Designing a minibinder against a bacterial DUF924 domain-containing protein

The chemical problem at this site was that its parts called for different kinds of partner. The target, a bacterial DUF924 domain-containing protein, offered a patch of aromatic and aliphatic side chains, with acidic residues along one border and a polar, arginine-bearing region on another. A binder had to cover the greasy surface while compensating any charged groups that it took away from water. Every effect on binding described here was a computed judgment, drawn from how a structure prediction model rated the interface, and the structures were likewise modelled rather than measured.

Target sequence: MPTTAQDVLDFWFAEANAARWFVVDDTFDAQIRERFGAAAQGAAEGRLDDWAHTPPGWLALLILLDQFPRNLYRNDPRAWAADAGAQRMALSGLARGDDRQLPAVQRVFAYLPLEHAEDLALQRRSVALFEALAAEAEAEQRPLFDDYVDYARRHHQVIARFGRFPHRNAVLGRPSTPEELHYLAQPGAGF

Starting binder, 65 residues: MFYYADNDPAVRFMRMLERLLRSGKLSTDEVERRARRFMEDNPHARLVVRLMLRNILRQFRRENQ

Backbone model:
């Protein structure tokens, strides 16, 4: 049975899985590999672009391009190989207003491809989008969305300073500058 | 976005709070207070701690309904 966009969204946004999104979790990674590895490969190769015809399908495609490679390829350049495609796909759906049709927590994952960009203009766009999302949040959820704004601003500061994410240098075989090495040695580097 | 390793101090702290909650040694209010203090002392980990806290409390409350 072929993987559907809804299968991706049901999995990623299941209540228990939110606590696993940003933690290295071998069981979670194994689940993604077994259930969605073929779909992630298909997305990376451009075979699932028709999912972007609806806002939920667009979001599922972004998760396949931006999130799942990070779970599938720890300490491996392939974690970031689909990022440019994810960025282009994100910008296309944002131009259509597709994010405005999604629940607030899902909008986070529509914007993360821009936060992951080694591009200052996209970083500025990311910060503005997260700020608007937080401004619209209900009071009970405001602290969570303020935390997402903080992370977006931290990503922007790194790109404004270095033009790239120094934490990727070793994995990509990119020599770090002395300033990047100093940054990487600081407590909380990589946020 | 960086990912927190399983042995990261923030992840270990939150797993400890979960164990204390489930064993009855801490109330949900005490878990919340300790997690919030941890976030104040460790602002770089605030997002992951908040997501873990929300999950811990939601699961505990559902299991005890």
């Amino acid at each position: 049975m072929p993987t559907t966009a809804q299968d991706v969204l049901d999995f990623w946004f299941a209540e228990a899985n939110a606590a696993r999104w940003f933690v290295v979790d071998d069981t979670f990674d194994a689940q993604i590999r077994e259930r969605f590895g073929a779909a992630a490969q298909g997305a990376a190769e451009g075979r699932l672009d028709d999912w972007a015809h609806t806002p939920p399908g667009w979001l599922a495609l972004l998760i396949l391009l931006d999130q799942f490679p990070r779970n599938l390829y720890r300490n491996d350049p392939r974690a970031w190989a689909a990022d440019a495609g994810a960025q282009r796909m994100a910008l296309s759906g944002l131009a259509r207003g597709d994010d405005r049709q999604l629940p607030a927590v899902q909008r986070v994952f529509a914007y993360l491809p821009l936060e992951h960009a080694e591009d200052l203009a996209l970083q500025r766009r990311s910060v503005a989008l997260f700020e608007a999302l937080a401004a619209e949040a209900e009071a009970e959820q405001r602290p969570l969305f303020d935390d997402y704004v903080d992370y977006a601003r931290r990503h922007h500061q790194v790109i404004a300073r270095f033009g790239r994410f120094p934490h990727r240098n070793a994995v990509l075989g990119r020599p770090s500058t002395p300033e990047e090495l100093h940054y990487l040695a600081q407590p909380g580097a990589g946020f | 976005m960086f990912y927190y390793a399983d042995n990261d101090p923030a992840v270990r702290f939150m797993r400890m709070l979960e164990r204390l909650l489930r064993s009855g040694k801490l109330s949900t209010d005490e878990v919340e207070r300790r997690a919030r203090r941890f976030m104040e002392d460790n602002p770089h980990a605030r997002l992951v701690v908040r997501l873990m806290l929300r999950n811990i409390l939601r699961q505990f409350r559902r299991e005890n309904q």

The starting binder mainly used its N-terminal loop and third helix. From the loop, M1 and Y3 lay against target F22, and Y4 made backbone hydrogen bonds with target F22 and V24. From helix 3, L47 and L51 between them covered target F22, L144, Y148 and Y151, while R50 paired with target D147, and R58 and R62 with target E15. Each candidate below combined three binder mutations made on the running best, so an outcome belonged to the whole set.

Candidate 1 carried F2->D, Y3->R and E32->K, and was predicted to bind about as well as the start. In the loop, D2 traded the phenylalanine's contact with target G190 for a hydrogen bond to H167. R3 hydrogen bonded to target Q67, N71 and the W21 backbone, but also sat near the positive charge of target R74, which may have offset those gains. Position 32, on helix 2, made no lasting contact either way.

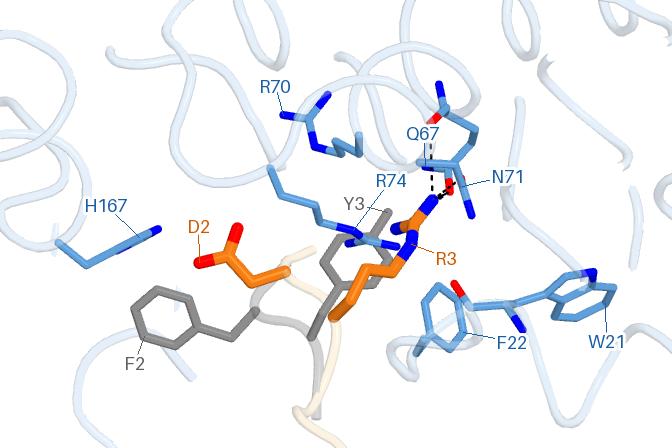
Y3->R and F2->D near target W21, Q67, N71, R74 and H167, with old side chains gray, new ones orange and target residues blue. Throughout, dashed lines are the polar contacts of just the one model drawn; the text goes by what most predictions agree on, which may be fewer bonds.

Candidate 2 joined F2->D and Y3->R to V11->A, and predicted binding was again essentially unchanged. This time D2 found no steady partner, R3 lay against target H167 and G190, and binder Y4 lost its backbone pairing with target F22 and V24. On helix 1, A11 still touched target V23. The same loop sequence had been modelled in different arrangements, which suggested flexibility.

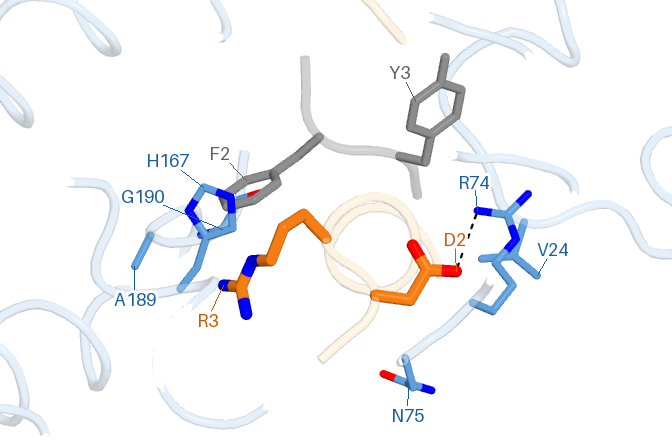
Y3->R and F2->D near target R74, H167 and G190, with the old binder laid onto the new pose.

Candidate 3, with F2->D, D8->Q and M52->A, was predicted to bind better than the start. D2 now formed salt bridges with target R70 and R168 and hydrogen bonds with W80 and H167, a setting well suited to a carboxylate. Q8 on helix 1 only grazed target V24, and A52, like the methionine, hardly reached target A19. Since F2->D had already appeared without a gain, it could not take the credit alone. All three mutations were carried forward in the new running best.

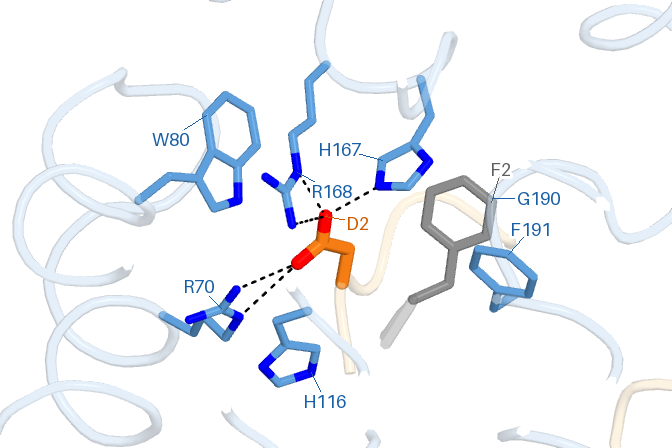
F2->D among target R70, W80, H167 and R168.

Candidate 4 put R50->G, L51->P and N55->R into helix 3 and was predicted to bind far worse than the running best. G50 lost the salt bridge to target D147, P51 lost the packing against target A18, F22 and L144, and R55 only brushed target E15 and A19. Glycine and proline both tend to destabilize helices, which may explain why binder R62, farther along, also let go of target E15.

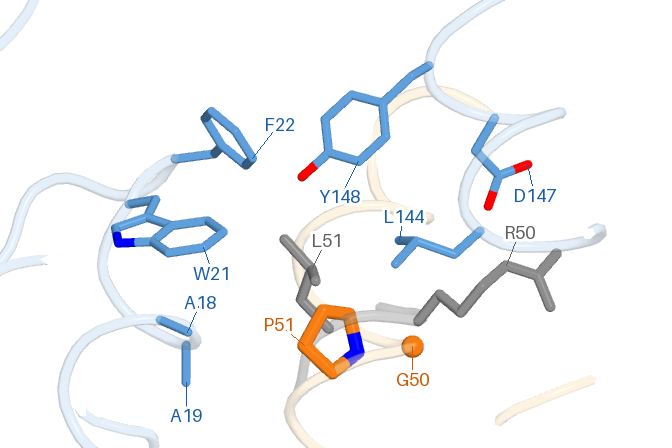
L51->P and R50->G opposite target A18, F22, L144 and D147.

For candidate 5, Y4->F, L51->F and A52->S, predicted binding was also far worse. Positions 4 and 52 stayed marginal, while F51 kept the leucine's partners and added target W21 and Y148. The contacts did not explain the drop, although a rigid ring may have fitted this space less comfortably than leucine.

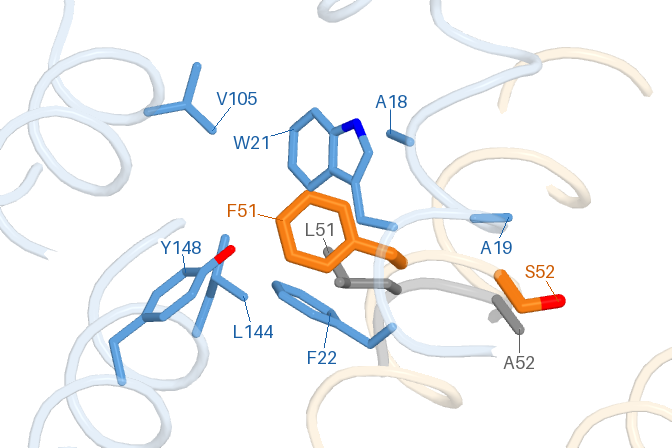
L51->F and A52->S beside target A19, W21, F22, L144 and Y148.

Candidate 6 combined M1->F, Q8->E and R50->Q, and was predicted to bind worse. F1 still touched target F22 but lost the methionine's contact with target Y151 and its backbone hydrogen bond to H116. E8 had no steady partner. Q50 reached target D147 with a hydrogen bond in place of the salt bridge, plausibly a poorer match for that acidic border.

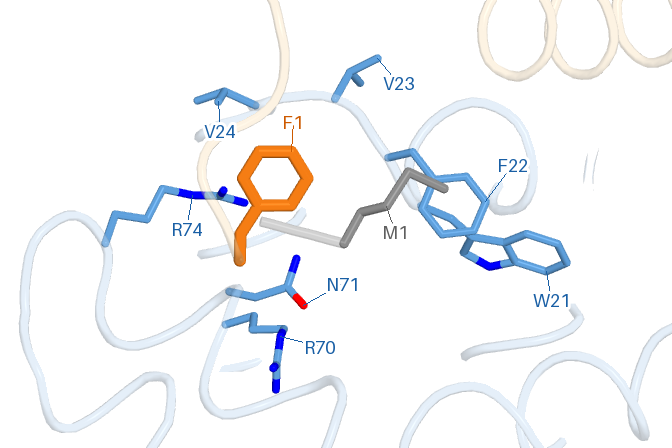
M1->F near target W21, F22 and V23, with the old binder laid onto the new pose.

The mutations of candidate 7, A5->V, A45->G and L47->I, left predicted binding about the same. I47 kept the leucine's contacts with target F22, D147, Y148 and Y151 and added L144, so a similarly sized aliphatic residue seemed acceptable. In the loops, V5 sat more loosely against target F191 than alanine had, and position 45 remained at the fringe of target Y151.

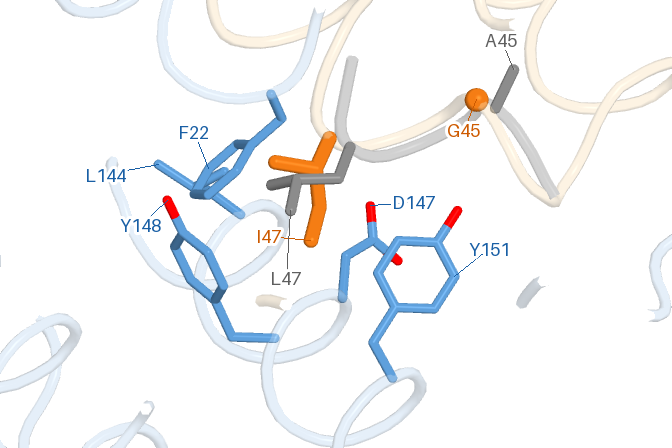
L47->I and A45->G by target F22, L144, Y148 and Y151.

Candidate 8 introduced Y3->E, N7->G and V48->T and was predicted to bind far worse. E3 gained a salt bridge to target R168, but the pose shifted, and binder M1 lost its hold on target F22, H116 and Y151. T48 kept the valine's contact with target V23 but not with F22. G7 scarcely met the target and may have loosened the loop. An attractive new ion pair had evidently not made up for the other changes.

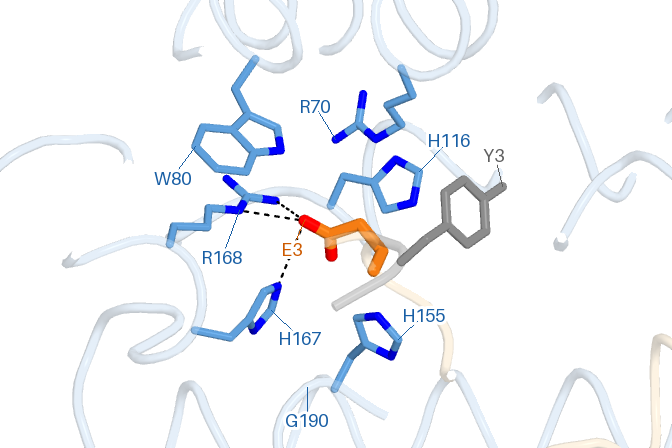
Y3->E near target R70, H116 and R168.

With Y4->N, L47->I and N55->K, candidate 9 was predicted to bind much like the running best. I47 again preserved the leucine's packing. N4 gave up a faint contact with target G190, and K55 only skimmed target A19, against which the asparagine had rested. Neither of those original side chains appeared essential in this background.

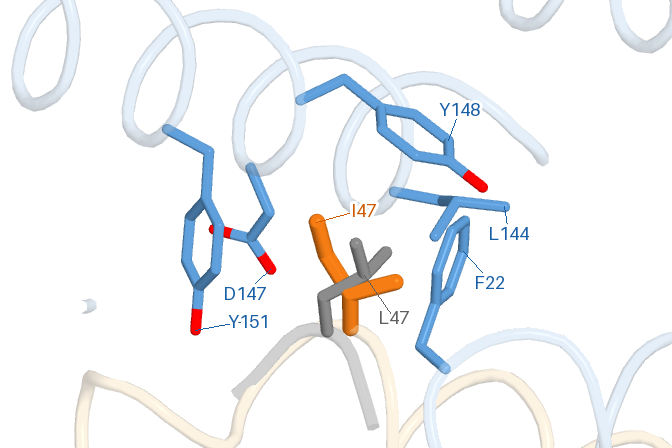
L47->I against target F22, D147, Y148 and Y151.

Candidate 10, made with M1->Y, R46->D and A52->H, was predicted to bind far worse. R46, on helix 3, had formed salt bridges with target D147 and D150, and aspartate replaced that attraction with a negative charge beside D147. Repulsion was a likely contributor, but Y1 also lost target Y151 and H116 while picking up L112, and the bulkier H52 now pressed on target A19.

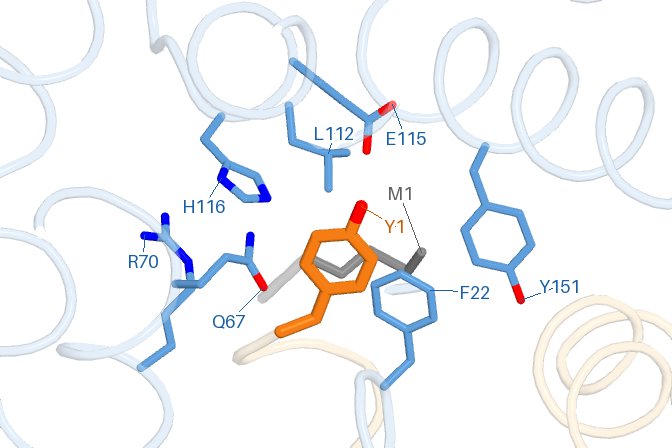
M1->Y among target F22, L112, H116 and Y151.

Candidate 11 carried M1->D, V11->K and L51->G, and its predicted binding was far worse. The model could not place the binder reliably, so there were no new contacts to interpret. The old side chains had all made nonpolar contact with target F22 or V23, and replacing them with charges and a glycine probably removed too much hydrophobic surface.

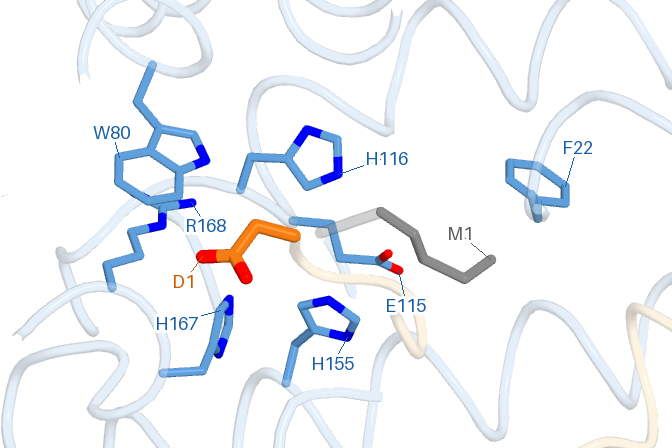
M1->D near target F22, E115 and H116, with the variant laid onto the earlier design's pose.

Candidate 12, with Q8->N, L47->F and R62->Y, was likewise predicted to bind far worse. Its placement was also uncertain, leaving only the old contacts as a guide. Phenylalanine may have been too bulky for the leucine's place among target F22, Y148 and Y151, and tyrosine could not reproduce the arginine's salt bridge to target E15. Q8 had had little contact to lose.

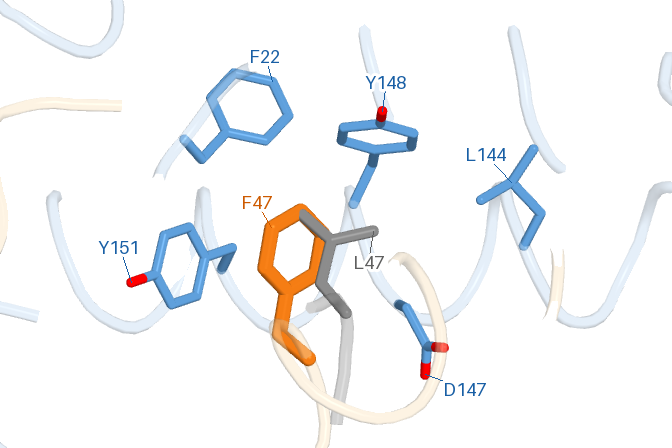
L47->F with target F22, Y148 and Y151.

In candidate 13, D2->L, L47->M and L51->M made predicted binding far worse. L2 lost the aspartate's whole network with target R70, W80, H167 and R168. The methionines covered much the same surface as the leucines, though their more flexible chains may have cost more to fix in place. Either the loop or the helix could have been responsible.

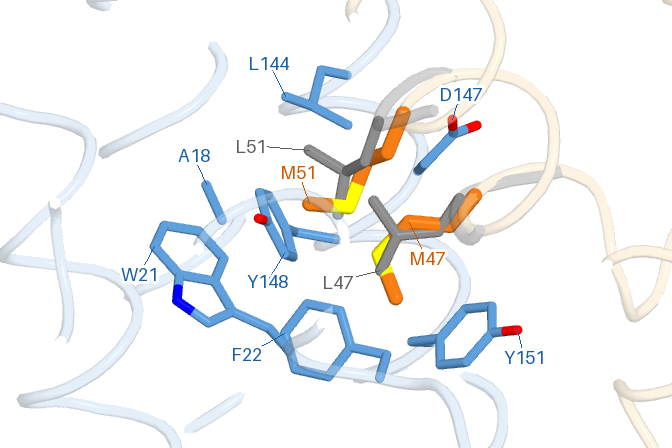
L47->M and L51->M against target W21, F22, L144, Y148 and Y151.

Candidate 14 paired D2->L with Y3->G and R58->A, and was predicted to bind about as well as the running best. The aspartate's network vanished again, but here L2 settled against target F22, perhaps helped by the flexible glycine next to it. A58 gave up the salt bridge to target E15. Neither D2 nor R58 was therefore indispensable, which cast more suspicion on the methionines of candidate 13.

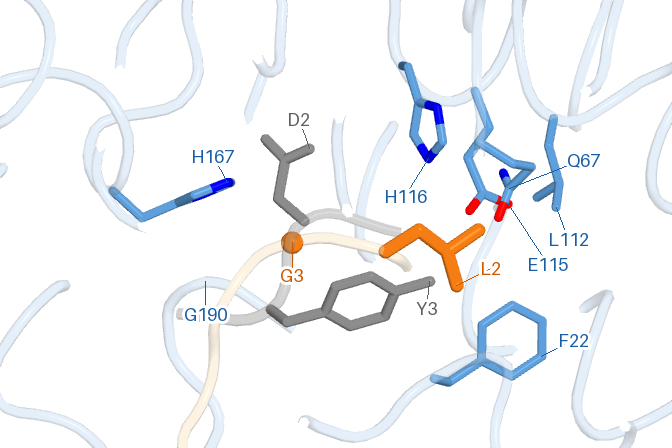
D2->L and Y3->G near target F22, H167 and G190.

Candidate 15 brought M1->S, Y3->R and R62->K, and was predicted to bind better. S1 lost the methionine's packing, kept the backbone hydrogen bond to target H116 and added one to the backbone of target F191. Where Y3 had hardly touched anything, R3 lay against target F22 and hydrogen bonded to Q67, N71 and the W21 backbone, despite the nearby target R74. K62 preserved the salt bridge to target E15. Y3->R had brought no gain in candidates that retained M1, so the small serine may have helped accommodate it. This set was carried forward as the new running best.

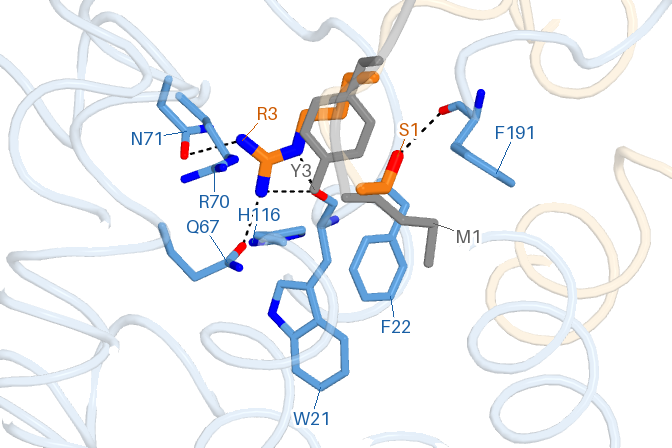
Y3->R and M1->S among target W21, F22, Q67, N71, H116 and F191.

Candidate 16, with V11->N, R46->Y and L47->I, was predicted to bind far worse than that design. Y46 lay along target D147, D150 and Y151 and hydrogen bonded to D150, but the arginine's salt bridges were gone. N11 set a polar amide against nonpolar target V23, and binder S1 lost its bond to target F191. As I47 kept its contacts and had been tolerated before, the other two mutations were the likelier causes.

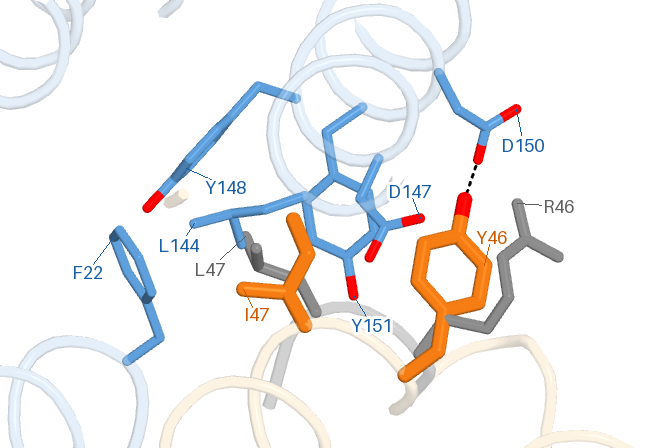
L47->I and R46->Y beside target F22, D147, D150 and Y151.

Candidate 17 combined R3->F, N7->G and R46->M and was predicted to bind far worse. F3 could not supply the arginine's hydrogen bonds and made only glancing contact. M46 touched target D147 without any charge pairing. G7 had no steady partner, and binder S1 and Y4 lost contacts too, suggesting that the loop had loosened more widely.

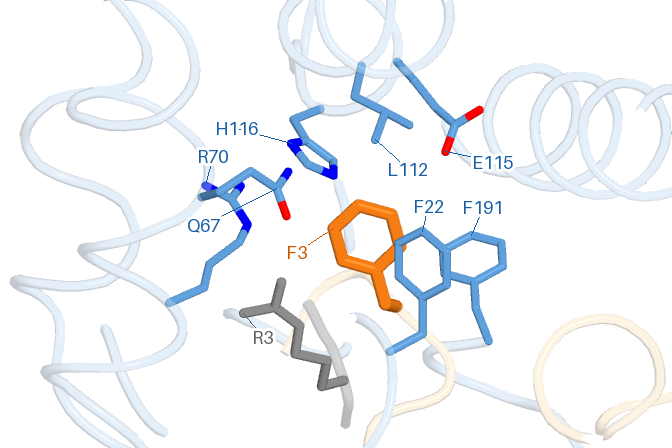
R3->F near target F22, Q67, R70 and F191.

The best design overall was candidate 15, which was predicted to bind better than the start and had a confidently modelled interface. It carried F2->D, D8->Q and M52->A from candidate 3, plus M1->S, Y3->R and R62->K.

Final binder sequence: SDRYADNQPAVRFMRMLERLLRSGKLSTDEVERRARRFMEDNPHARLVVRLALRNILRQFRKENQ

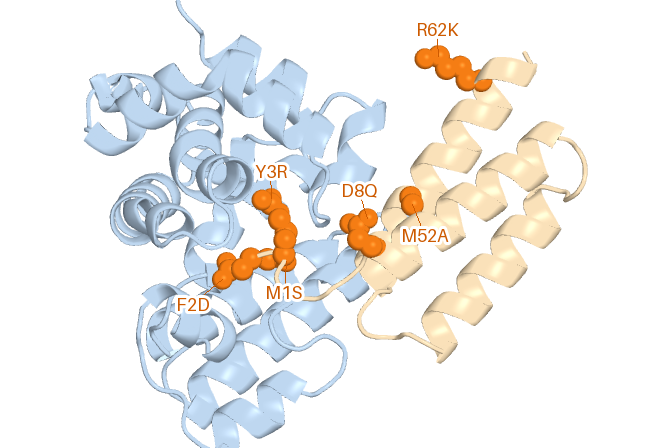
The whole final complex, with the target pale blue, the binder pale orange and the side chains that differ from the start as orange spheres.

Taken together, the predictions favored medium-sized aliphatic residues on helix 3 over target F22, L144, Y148 and Y151: leucine or isoleucine at binder position 47, and leucine at 51. Every candidate that replaced L51 was predicted to bind far worse, though always with other mutations present. Small nonpolar residues at binder positions 11 and 48 suited target V23. Along the acidic border, the predictions favored arginine at 46, facing target D147 and D150, and at 50, facing D147. Either lysine or arginine at 62 paired with target E15, while binder R58 seemed more expendable.

In the N-terminal loop, the favored combination was serine at 1, aspartate at 2 facing target R70 and R168, and arginine at 3 reaching target Q67 and N71, with the value of each apparently depending on its neighbors. The changes to avoid, judging from the sets predicted to bind worse, were aromatic residues at 1, 47 or 51, methionine in place of both leucines, loss of positive charge at 46 or 50, polar residues at 11 or 48, glycine at 7, and glycine or proline in the binding face of helix 3.